# Changing a nanobody's interface with a MarR family regulator

The surface covered by this nanobody spanned loops and helices of a bacterial MarR family transcriptional regulator. It mixed hydrophobic side chains, including leucine and tryptophan, with both acidic and basic groups.

Target sequence: MLKTVKVHDAVKGEDSISGTGVLVDRLWPRGIAKADLDYDEWFKDVAPSPELRKWWGHDDDSFQEFSRRYRAELDDRESEELTRLLSLAKEGDLTLLFGAADREINHAVVLKDWLEEHLEK

Starting nanobody (VHH): EVKLVESGGGLVQPGGSLRLSCAASGFTVSTADMAWYRQTPGKQRDLVADINSRGNTLYGDSVKGRFTISRDNTKNTVYLQMNSLKPEDTAVYYCTAAYKESPTSLSNTLSWGQGTQVTVSS

Computed backbone of the complex, before any changes:
Amino acid sequence: MLKTVKVHDAVKGEDSISGTGVLVDRLWPRGIAKADLDYDEWFKDVAPSPELRKWWGHDDDSFQEFSRRYRAELDDRESEELTRLLSLAKEGDLTLLFGAADREINHAVVLKDWLEEHLEK
Amino acid sequence: EVKLVESGGGLVQPGGSLRLSCAASGFTVSTADMAWYRQTPGKQRDLVADINSRGNTLYGDSVKGRFTISRDNTKNTVYLQMNSLKPEDTAVYYCTAAYKESPTSLSNTLSWGQGTQVTVSS
């Protein structure tokens, strides 16, 4: 079972981490003390490339193109962190933790969908 | 033991320049993602600049074109060159490191420096 949870909601108890909690932001989220977030791993290399992040600028109007480019990055990515993330998704419940303000328009949602598509052997 | 020590802050007039330094020990800056954040009283820390282990940089929108992050691997030190300073750049500037504690660790960890004050005032 995969879910995405905004880190601020997890810290406030307004949402919960199921199974393994993995932070998937490239940068540490604003306003979150490390001691307050009950996460298991921080895999920053699974996040969008710096170039793609600069291009997107969190612009809602370009989210569909961002999603297409990010999926292309994930398809080609040779990362031990991404390989491990997929393994965790196959092993049990996995919660993708993210810092973005919009709970529906963010890279973690795209990553969740990509992982679900790749759970097959 | 990981330590990050910032220096180079101070008082400067608008339009002036400062160069911040972050001396690191306990890990190698060339293998880490290094960043500068800044904070004004009562507000959250905001990203100023980031340089990853491969040399790719990222800047906050309000400082793009004025600030440059760099590193000197021989001194295990990261710099922030700040040009064309404005009163809104007044803040405490923090150096951060995201690094792996061992060669076999996949997970990253975070360390913060103590901060250095930058004040831009006429």
């Amino acid at each position: 079972m995969l879910k995405t949870v905004k880190v601020h909601d997890a810290v406030k108890g307004e949402d919960s981490i199921s199974g393994t909690g993995v932070l998937v932001d490239r940068l540490w989220p604003r306003g979150i003390a490390k001691a307050d977030l009950d996460y298991d791993e921080w895999f920053k290399d699974v996040a969008p490339s710096p170039e793609l992040r600069k291009w997107w600028g969190h612009d809602d109007d370009s989210f569909q193109e961002f999603s297409r480019r990010y999926r292309a990055e994930l398809d080609d990515r040779e990362s031990e962190e991404l390989t491990r993330l997929l393994s965790l998704a196959k092993e049990g419940d996995l919660t993708l933790l993210f810092g973005a303000a919009d709970r529906e328009i963010n890279h973690a949602v795209v990553l969740k969908d990509w992982l679900e598509e790749h759970l097959e052997k | 033991e990981v330590k990050l020590v910032e220096s180079g802050g101070g008082l400067v007039q608008p339009g002036g320049s400062l160069r911040l330094s972050c001396a690191a020990s306990g890990f190698t800056v060339s293998t880490a993602d290094m960043a500068w954040y800044r904070q004004t009283p009562g507000k959250q820390r905001d990203l100023v600049a980031d340089i990853n282990s491969r040399g790719n940089t990222l800047y906050g929108d309000s400082v793009k074109g004025r600030f440059t992050i760099s590193r000197d691997n021989t001194k295990n030190t990261v710099y922030l060159q700040m040009n064309s300073l404005k009163p809104e750049d007044t803040a405490v500037y923090y150096c951060t490191a995201a690094y792996k504690e061992s060669p076999t660790s996949l997970s990253n960890t975070l360390s913060w420096g103590q901060g250095t004050q930058v004040t831009v005032s006429s």

Residues are numbered sequentially along each chain, not by an antibody scheme. All structures and outcomes were computed, and none was checked by experiment.

In the starting model, the binder's third complementarity-determining region (CDR3) gathered around target Trp42 and reached target Glu80, Glu81 and Arg84. In CDR1, Asp33 paired with target Lys44, while in CDR2, Asp50 rested against target Leu27. Framework Asp46 formed a salt bridge with target Arg30.

Each round changed the reference, meaning the best design so far, and was judged against it.

## Round 1

Thr109→Ile + Leu110→Met, in CDR3, was predicted to be neutral, so the starting design remained the reference. Ile109 gave up threonine's hydrogen bond to target Lys34 and only grazed target Trp42. Met110 preserved the packing against target Trp28 and Trp42 and added a backbone hydrogen bond to Lys34, perhaps compensating. Elsewhere, binder Thr57 lost its backbone hydrogen bond to target Lys54.

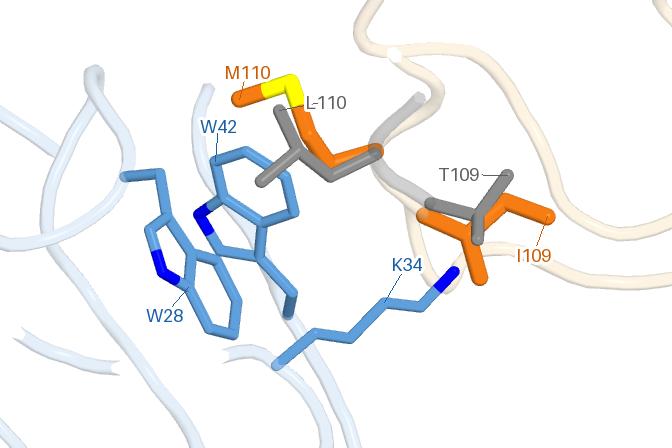
Thr109→Ile + Leu110→Met, with old side chains gray, new ones orange, and target Trp28, Lys34 and Trp42 blue. In every panel, a dashed line is a polar contact in that particular model; the discussion ignores those that don't recur across predictions.

## Round 2

Ser107→Ala, in CDR3, ranked far lower and was discarded. Serine had nestled against target Glu41, hydrogen bonding to it and to the backbone of target Trp42. With alanine, the binder could not be placed reliably. Since alanine lacks only the hydroxyl, those hydrogen bonds probably helped anchor the loop.

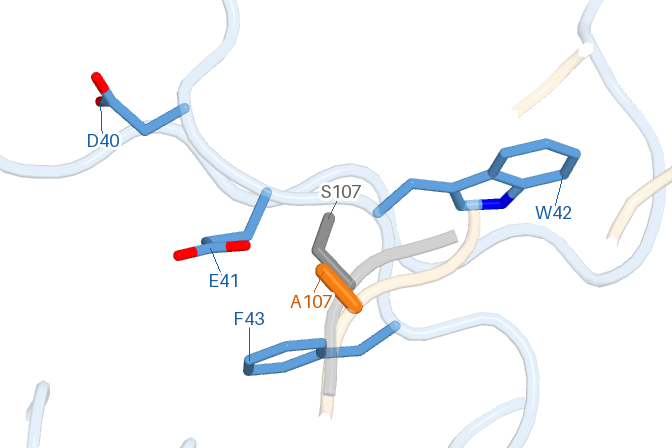
Ser107→Ala beside target Asp40, Glu41, Trp42 and Phe43.

## Round 3

Asp50→Lys, in CDR2, brought a large predicted loss and was dropped. Aspartate had touched target Leu27, whereas the lysine variant had no dependable binding geometry. A long, positive side chain may have been unwelcome so near target Arg26.

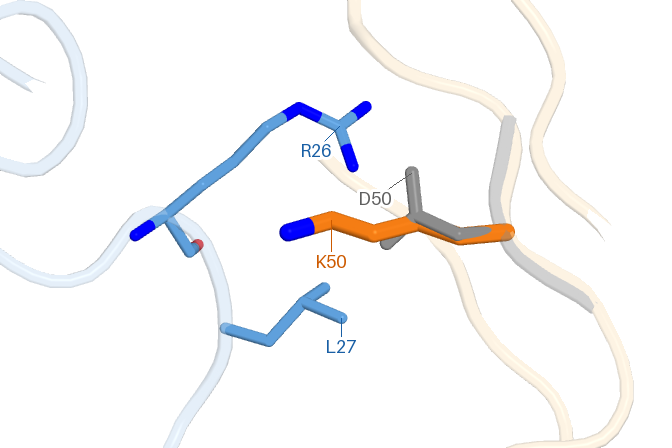
Asp50→Lys laid onto the reference pose, with target Arg26 and Leu27.

## Round 4

Arg54→Glu, in CDR2, came out ahead in the prediction and became the reference. Neither residue held a consistent contact with the target, so contacts did not explain the gain. The charge reversal may have suited the target's basic groups at longer range.

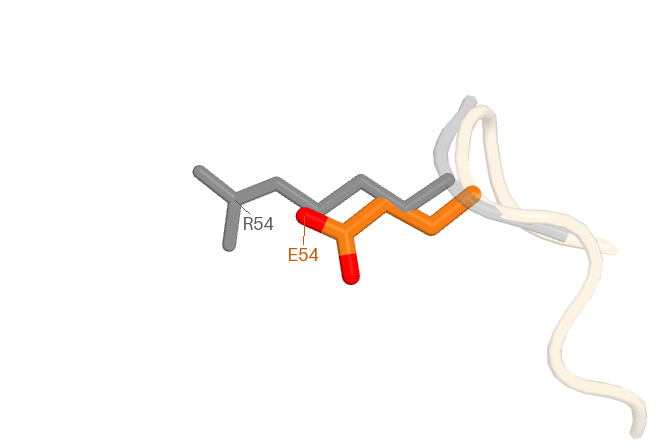
Arg54→Glu, with no target residue near enough to draw.

## Round 5

With Leu106→Arg + Asn108→Tyr in CDR3, predicted affinity fell sharply, and the reference stood. There, Leu106 lay against target Phe43, Glu80 and Arg84. Asn108 touched target Trp42 and Lys44, hydrogen bonded to target Glu81, and held the Trp42 backbone through both its own backbone and its side chain. The variant's position was uncertain. Arginine may have repelled Arg84, or tyrosine may have crowded the hydrogen bond network.

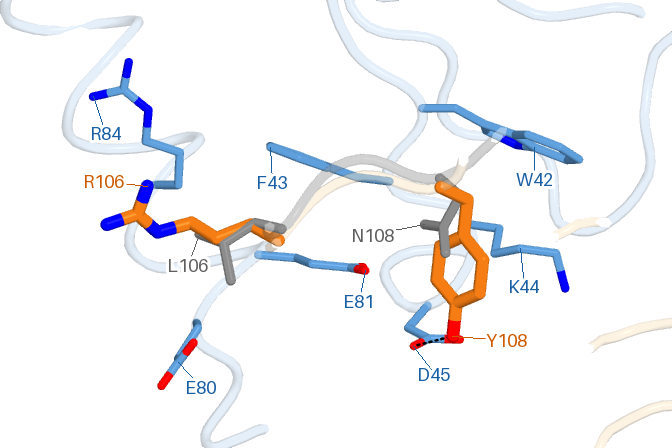
Leu106→Arg + Asn108→Tyr among target Trp42, Phe43, Lys44, Glu80, Glu81 and Arg84.

## Round 6

Ala98→Gln + Thr109→Gln, both in CDR3, was predicted to be strongly deleterious and was set aside. Ala98 had fitted against target Trp42 and Lys44, and Thr109 had hydrogen bonded to target Lys34; no trustworthy complex emerged afterward. Because round 1 tolerated losing threonine, crowding at position 98 seemed the likelier cause, though neither change was isolated.

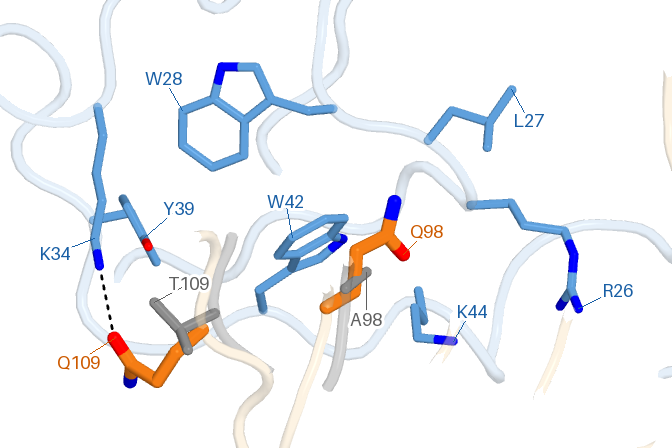
Ala98→Gln + Thr109→Gln near target Trp28, Lys34, Trp42 and Lys44.

## Round 7

Ser107→Met came out far behind in the prediction and was not kept. Methionine could not reproduce the hydroxyl's bonds to target Glu41 and Trp42, and the binder's placement became unreliable. Extra hydrophobic surface apparently offered no substitute for that polar link.

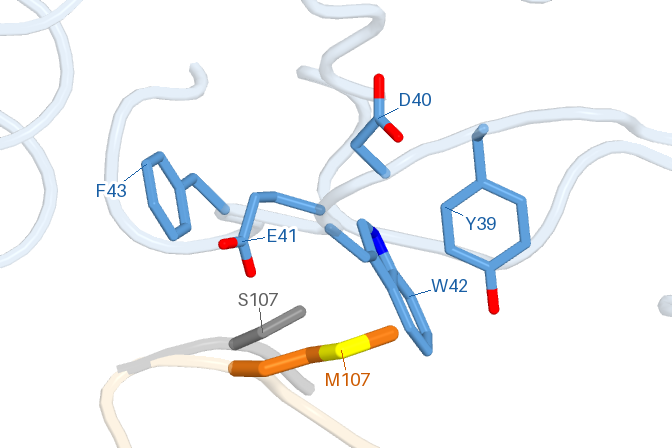
Ser107→Met alongside target Tyr39 through Phe43.

## Round 8

Asp50→Phe produced a predicted gain and joined Glu54 in the reference. Where aspartate had touched only target Leu27, the ring also reached target Arg26 and Pro50. Aromatic faces pack well against leucine, proline and arginine, which plausibly explained the benefit. Binder Gln44 also gained contact with target Arg30, and binder Asn56 with target Glu51, although binder Asp33 now sat near the like charge of target Asp45.

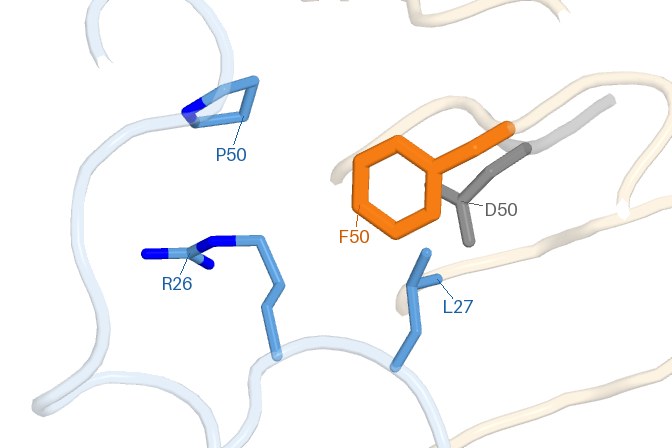
Asp50→Phe with target Arg26, Leu27 and Pro50.

## Round 9

Ser107→Phe ranked much lower, leaving the reference unchanged. Serine's hydrogen bonds to target Glu41 and Trp42 were unavailable to phenylalanine, and no clear binding arrangement was found. Bulk may have added a clash, but the missing hydroxyl was what alanine, methionine and phenylalanine shared.

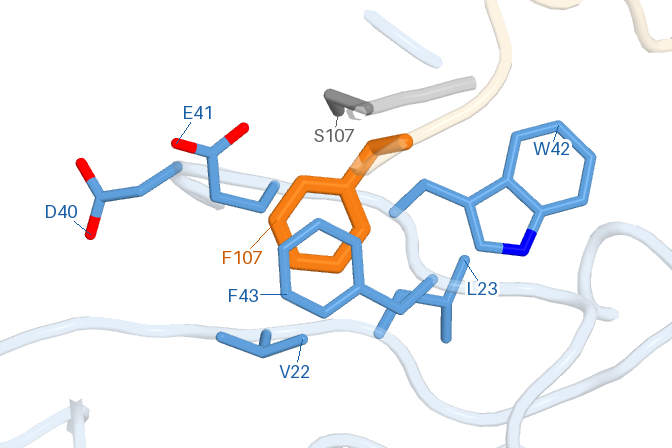
Ser107→Phe overlaid on the reference pose, near target Val22, Leu23, Glu41 and Trp42.

## Round 10

Predicted affinity fell steeply with Asp33→Gln in CDR1, and the change was rejected. Aspartate had lain against target Lys44 and formed a salt bridge with it; the variant could not be positioned with confidence. Losing that attraction probably outweighed any relief of repulsion from target Asp45.

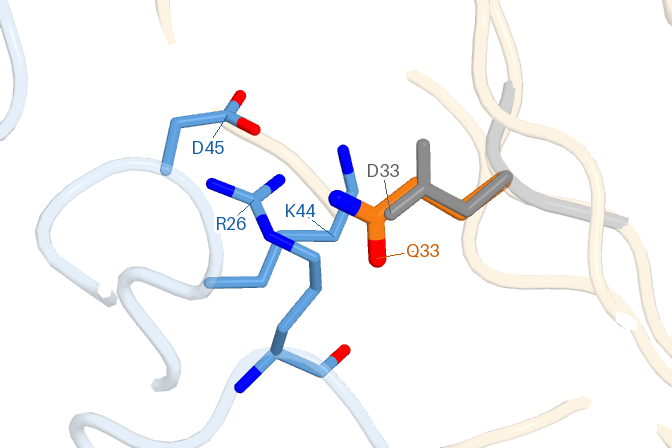
Asp33→Gln laid onto the reference pose, with target Arg26, Lys44 and Asp45.

## Round 11

Asn108→Met gave a large predicted loss and was discarded. Asparagine's amide had hydrogen bonded to target Glu81 and the backbone of target Trp42. Methionine has no equivalent polar group, which may explain why the model no longer settled on a credible complex.

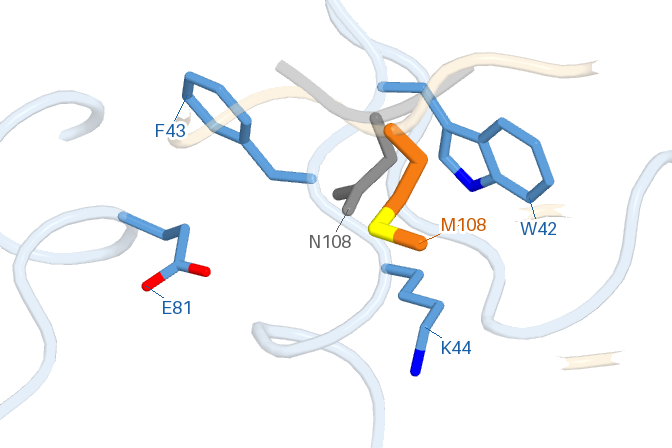
Asn108→Met beside target Trp42, Phe43, Lys44 and Glu81.

## Round 12

Leu106→Gln + Asn108→Leu ranked far below the reference and was dropped. The changes put a polar group where Leu106 had met target Phe43, Glu80 and Arg84, and removed the amide that had bonded to target Trp42 and Glu81. New contacts could not be assigned reliably. The result fitted a need for Asn108, but left the effect of Gln106 unknown.

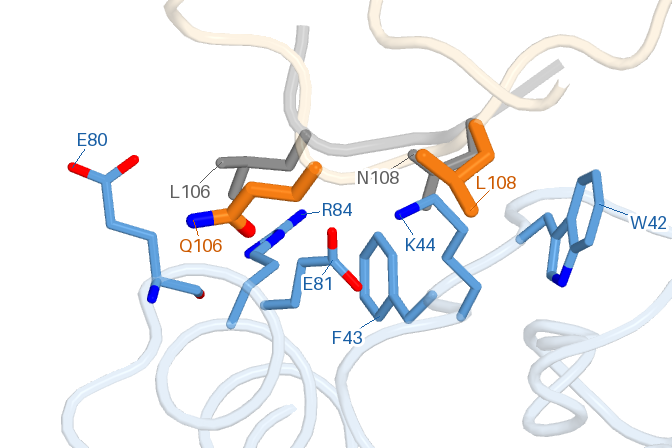
Leu106→Gln + Asn108→Leu overlaid on the reference pose, with target Trp42, Phe43, Glu81 and Arg84.

## Round 13

Asp33→Asn was predicted to be highly deleterious, so aspartate stayed. Asparagine is nearly the same shape but cannot form the salt bridge to target Lys44, and the binding geometry became uncertain. Together with round 10, this pointed to negative charge as the property that mattered.

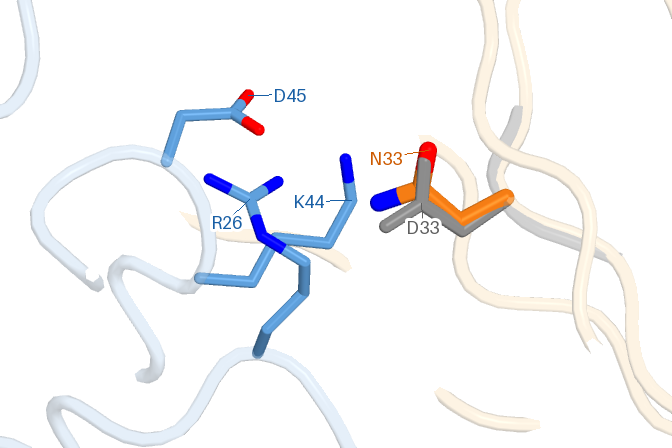
Asp33→Asn placed on the reference pose, near target Arg26, Lys44 and Asp45.

## Round 14

Asn108→Lys came out far behind in the prediction and was set aside. Lysine might in principle have paired with target Glu81, yet no dependable complex appeared. Its long chain probably could not mimic the compact amide's hold on target Trp42, and its charge may have opposed target Lys44.

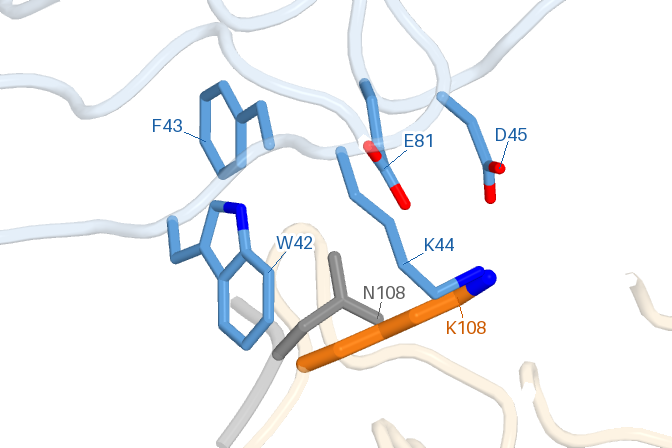
Asn108→Lys laid onto the reference pose, among target Trp42, Lys44, Asp45 and Glu81.

## Round 15

Asn52→Gly + Asn108→Met, spanning CDR2 and CDR3, caused a large predicted loss, and neither change was retained. Asn52 had only brushed target Pro50, while Asn108 had bonded to target Trp42 and Glu81. The variant had no reliable placement. Met108 alone had done likewise, so little could be learned about glycine.

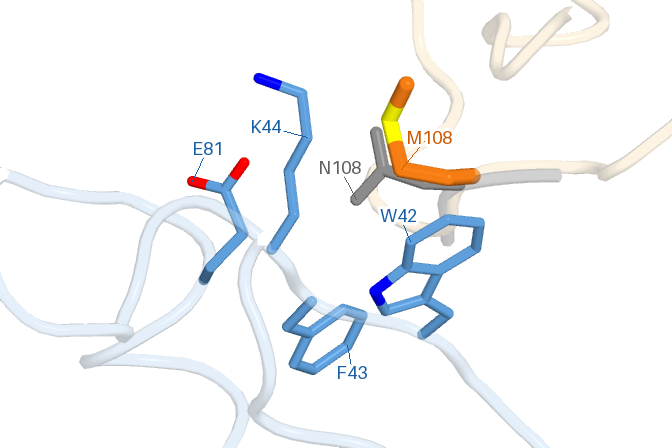
The Asn108→Met change with target Trp42, Phe43, Lys44 and Glu81.

## Round 16

With Leu58→Met + Ser107→Met, predicted affinity fell greatly, and the reference held. Leu58, in CDR2, had rested on target Pro50 and Lys54, and Ser107 had bonded to target Glu41 and Trp42. The new interface was unresolved, as with Met107 alone in round 7, so any effect of Met58 was masked.

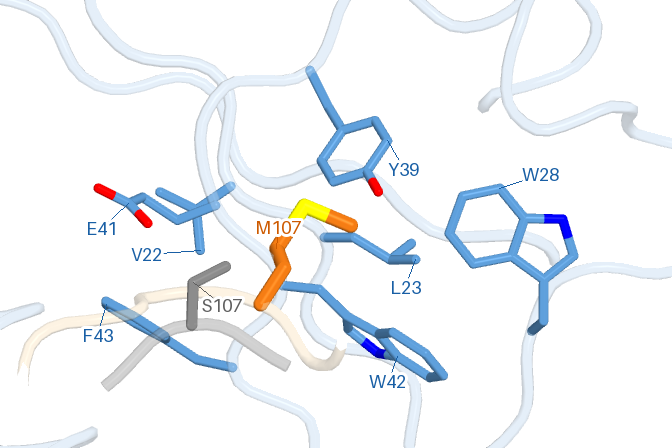
The Ser107→Met change overlaid on the reference pose, near target Tyr39, Glu41, Trp42 and Phe43.

## Round 17

Asn52→Ser + Asn56→Ala, both in CDR2, was predicted to be beneficial and became the reference. Ser52 kept a glancing contact with target Pro50 and also grazed target Arg26. Ala56 stayed against Pro50 but gave up asparagine's packing and hydrogen bond with target Glu51. Meanwhile, binder Glu54 gained a salt bridge to Arg26, and binder Asp33 was no longer close to target Asp45. Smaller side chains may have let the loop settle more favorably, though neither change could be credited alone.

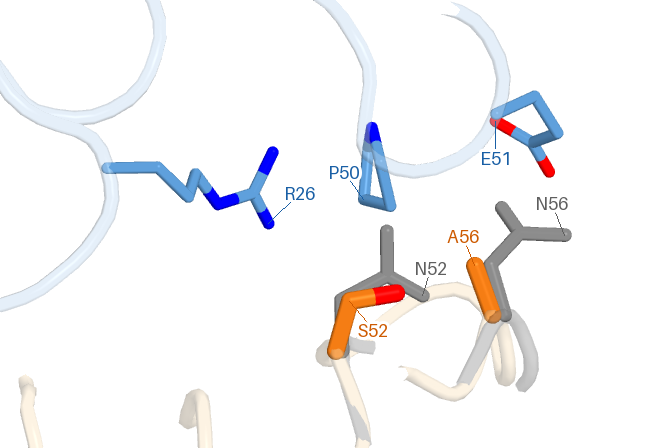
Asn52→Ser + Asn56→Ala beside target Arg26, Pro50 and Glu51.

## Round 18

Phe50→Leu + Glu54→Ile ranked far lower and was rejected. Phe50 had covered target Arg26 and Leu27, and Glu54 had paired with that same arginine. The variant could not be placed convincingly. Removing both ring and charge may have left Arg26 poorly matched, but their separate contributions remained unknown.

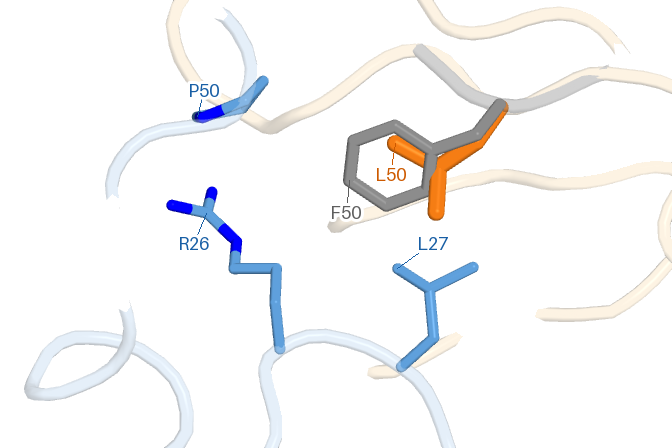
The Phe50→Leu change laid onto the reference pose, with target Arg26, Leu27 and Pro50.

## The resulting design

The best design was the reference from round 17, carrying Asp50→Phe + Asn52→Ser + Arg54→Glu + Asn56→Ala, all in CDR2. It ranked far higher than the start, and its interface was predicted with confidence.

Final sequence: EVKLVESGGGLVQPGGSLRLSCAASGFTVSTADMAWYRQTPGKQRDLVAFISSEGATLYGDSVKGRFTISRDNTKNTVYLQMNSLKPEDTAVYYCTAAYKESPTSLSNTLSWGQGTQVTVSS

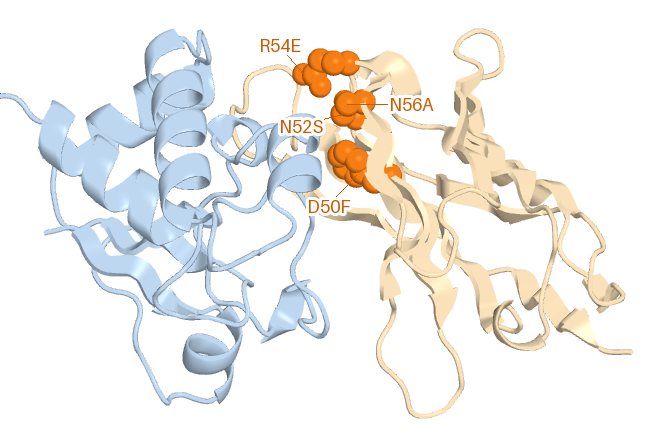
The whole final complex, with the target pale blue, the binder pale orange, and side chains that differ from the start as orange spheres.

## What this target wants from a binder

In CDR3, the predictions favored compact polar side chains able to hydrogen bond to the backbone of target Trp42: Ser107, which also engaged target Glu41, and Asn108, which also engaged target Glu81. Around them, binder Ala98, Leu106 and Leu110 supplied nonpolar packing, although none was changed alone.

Opposite the target's basic residues, the predictions favored acids. In the final model, binder Asp33 bridged to target Arg26 and Lys44, and binder Glu54 to Arg26. Framework Asp46, never varied, paired with target Arg30. Across target Arg26, Leu27 and Pro50, the preferred CDR2 had an aromatic ring at position 50 and, taken together, small residues at 52 and 56.

The predictions argued against replacing binder Ser107 or Asn108, neutralizing Asp33, or placing lysine at position 50. Paired changes also cautioned, less directly, against enlarging binder Ala98 or giving up Phe50 and Glu54 together.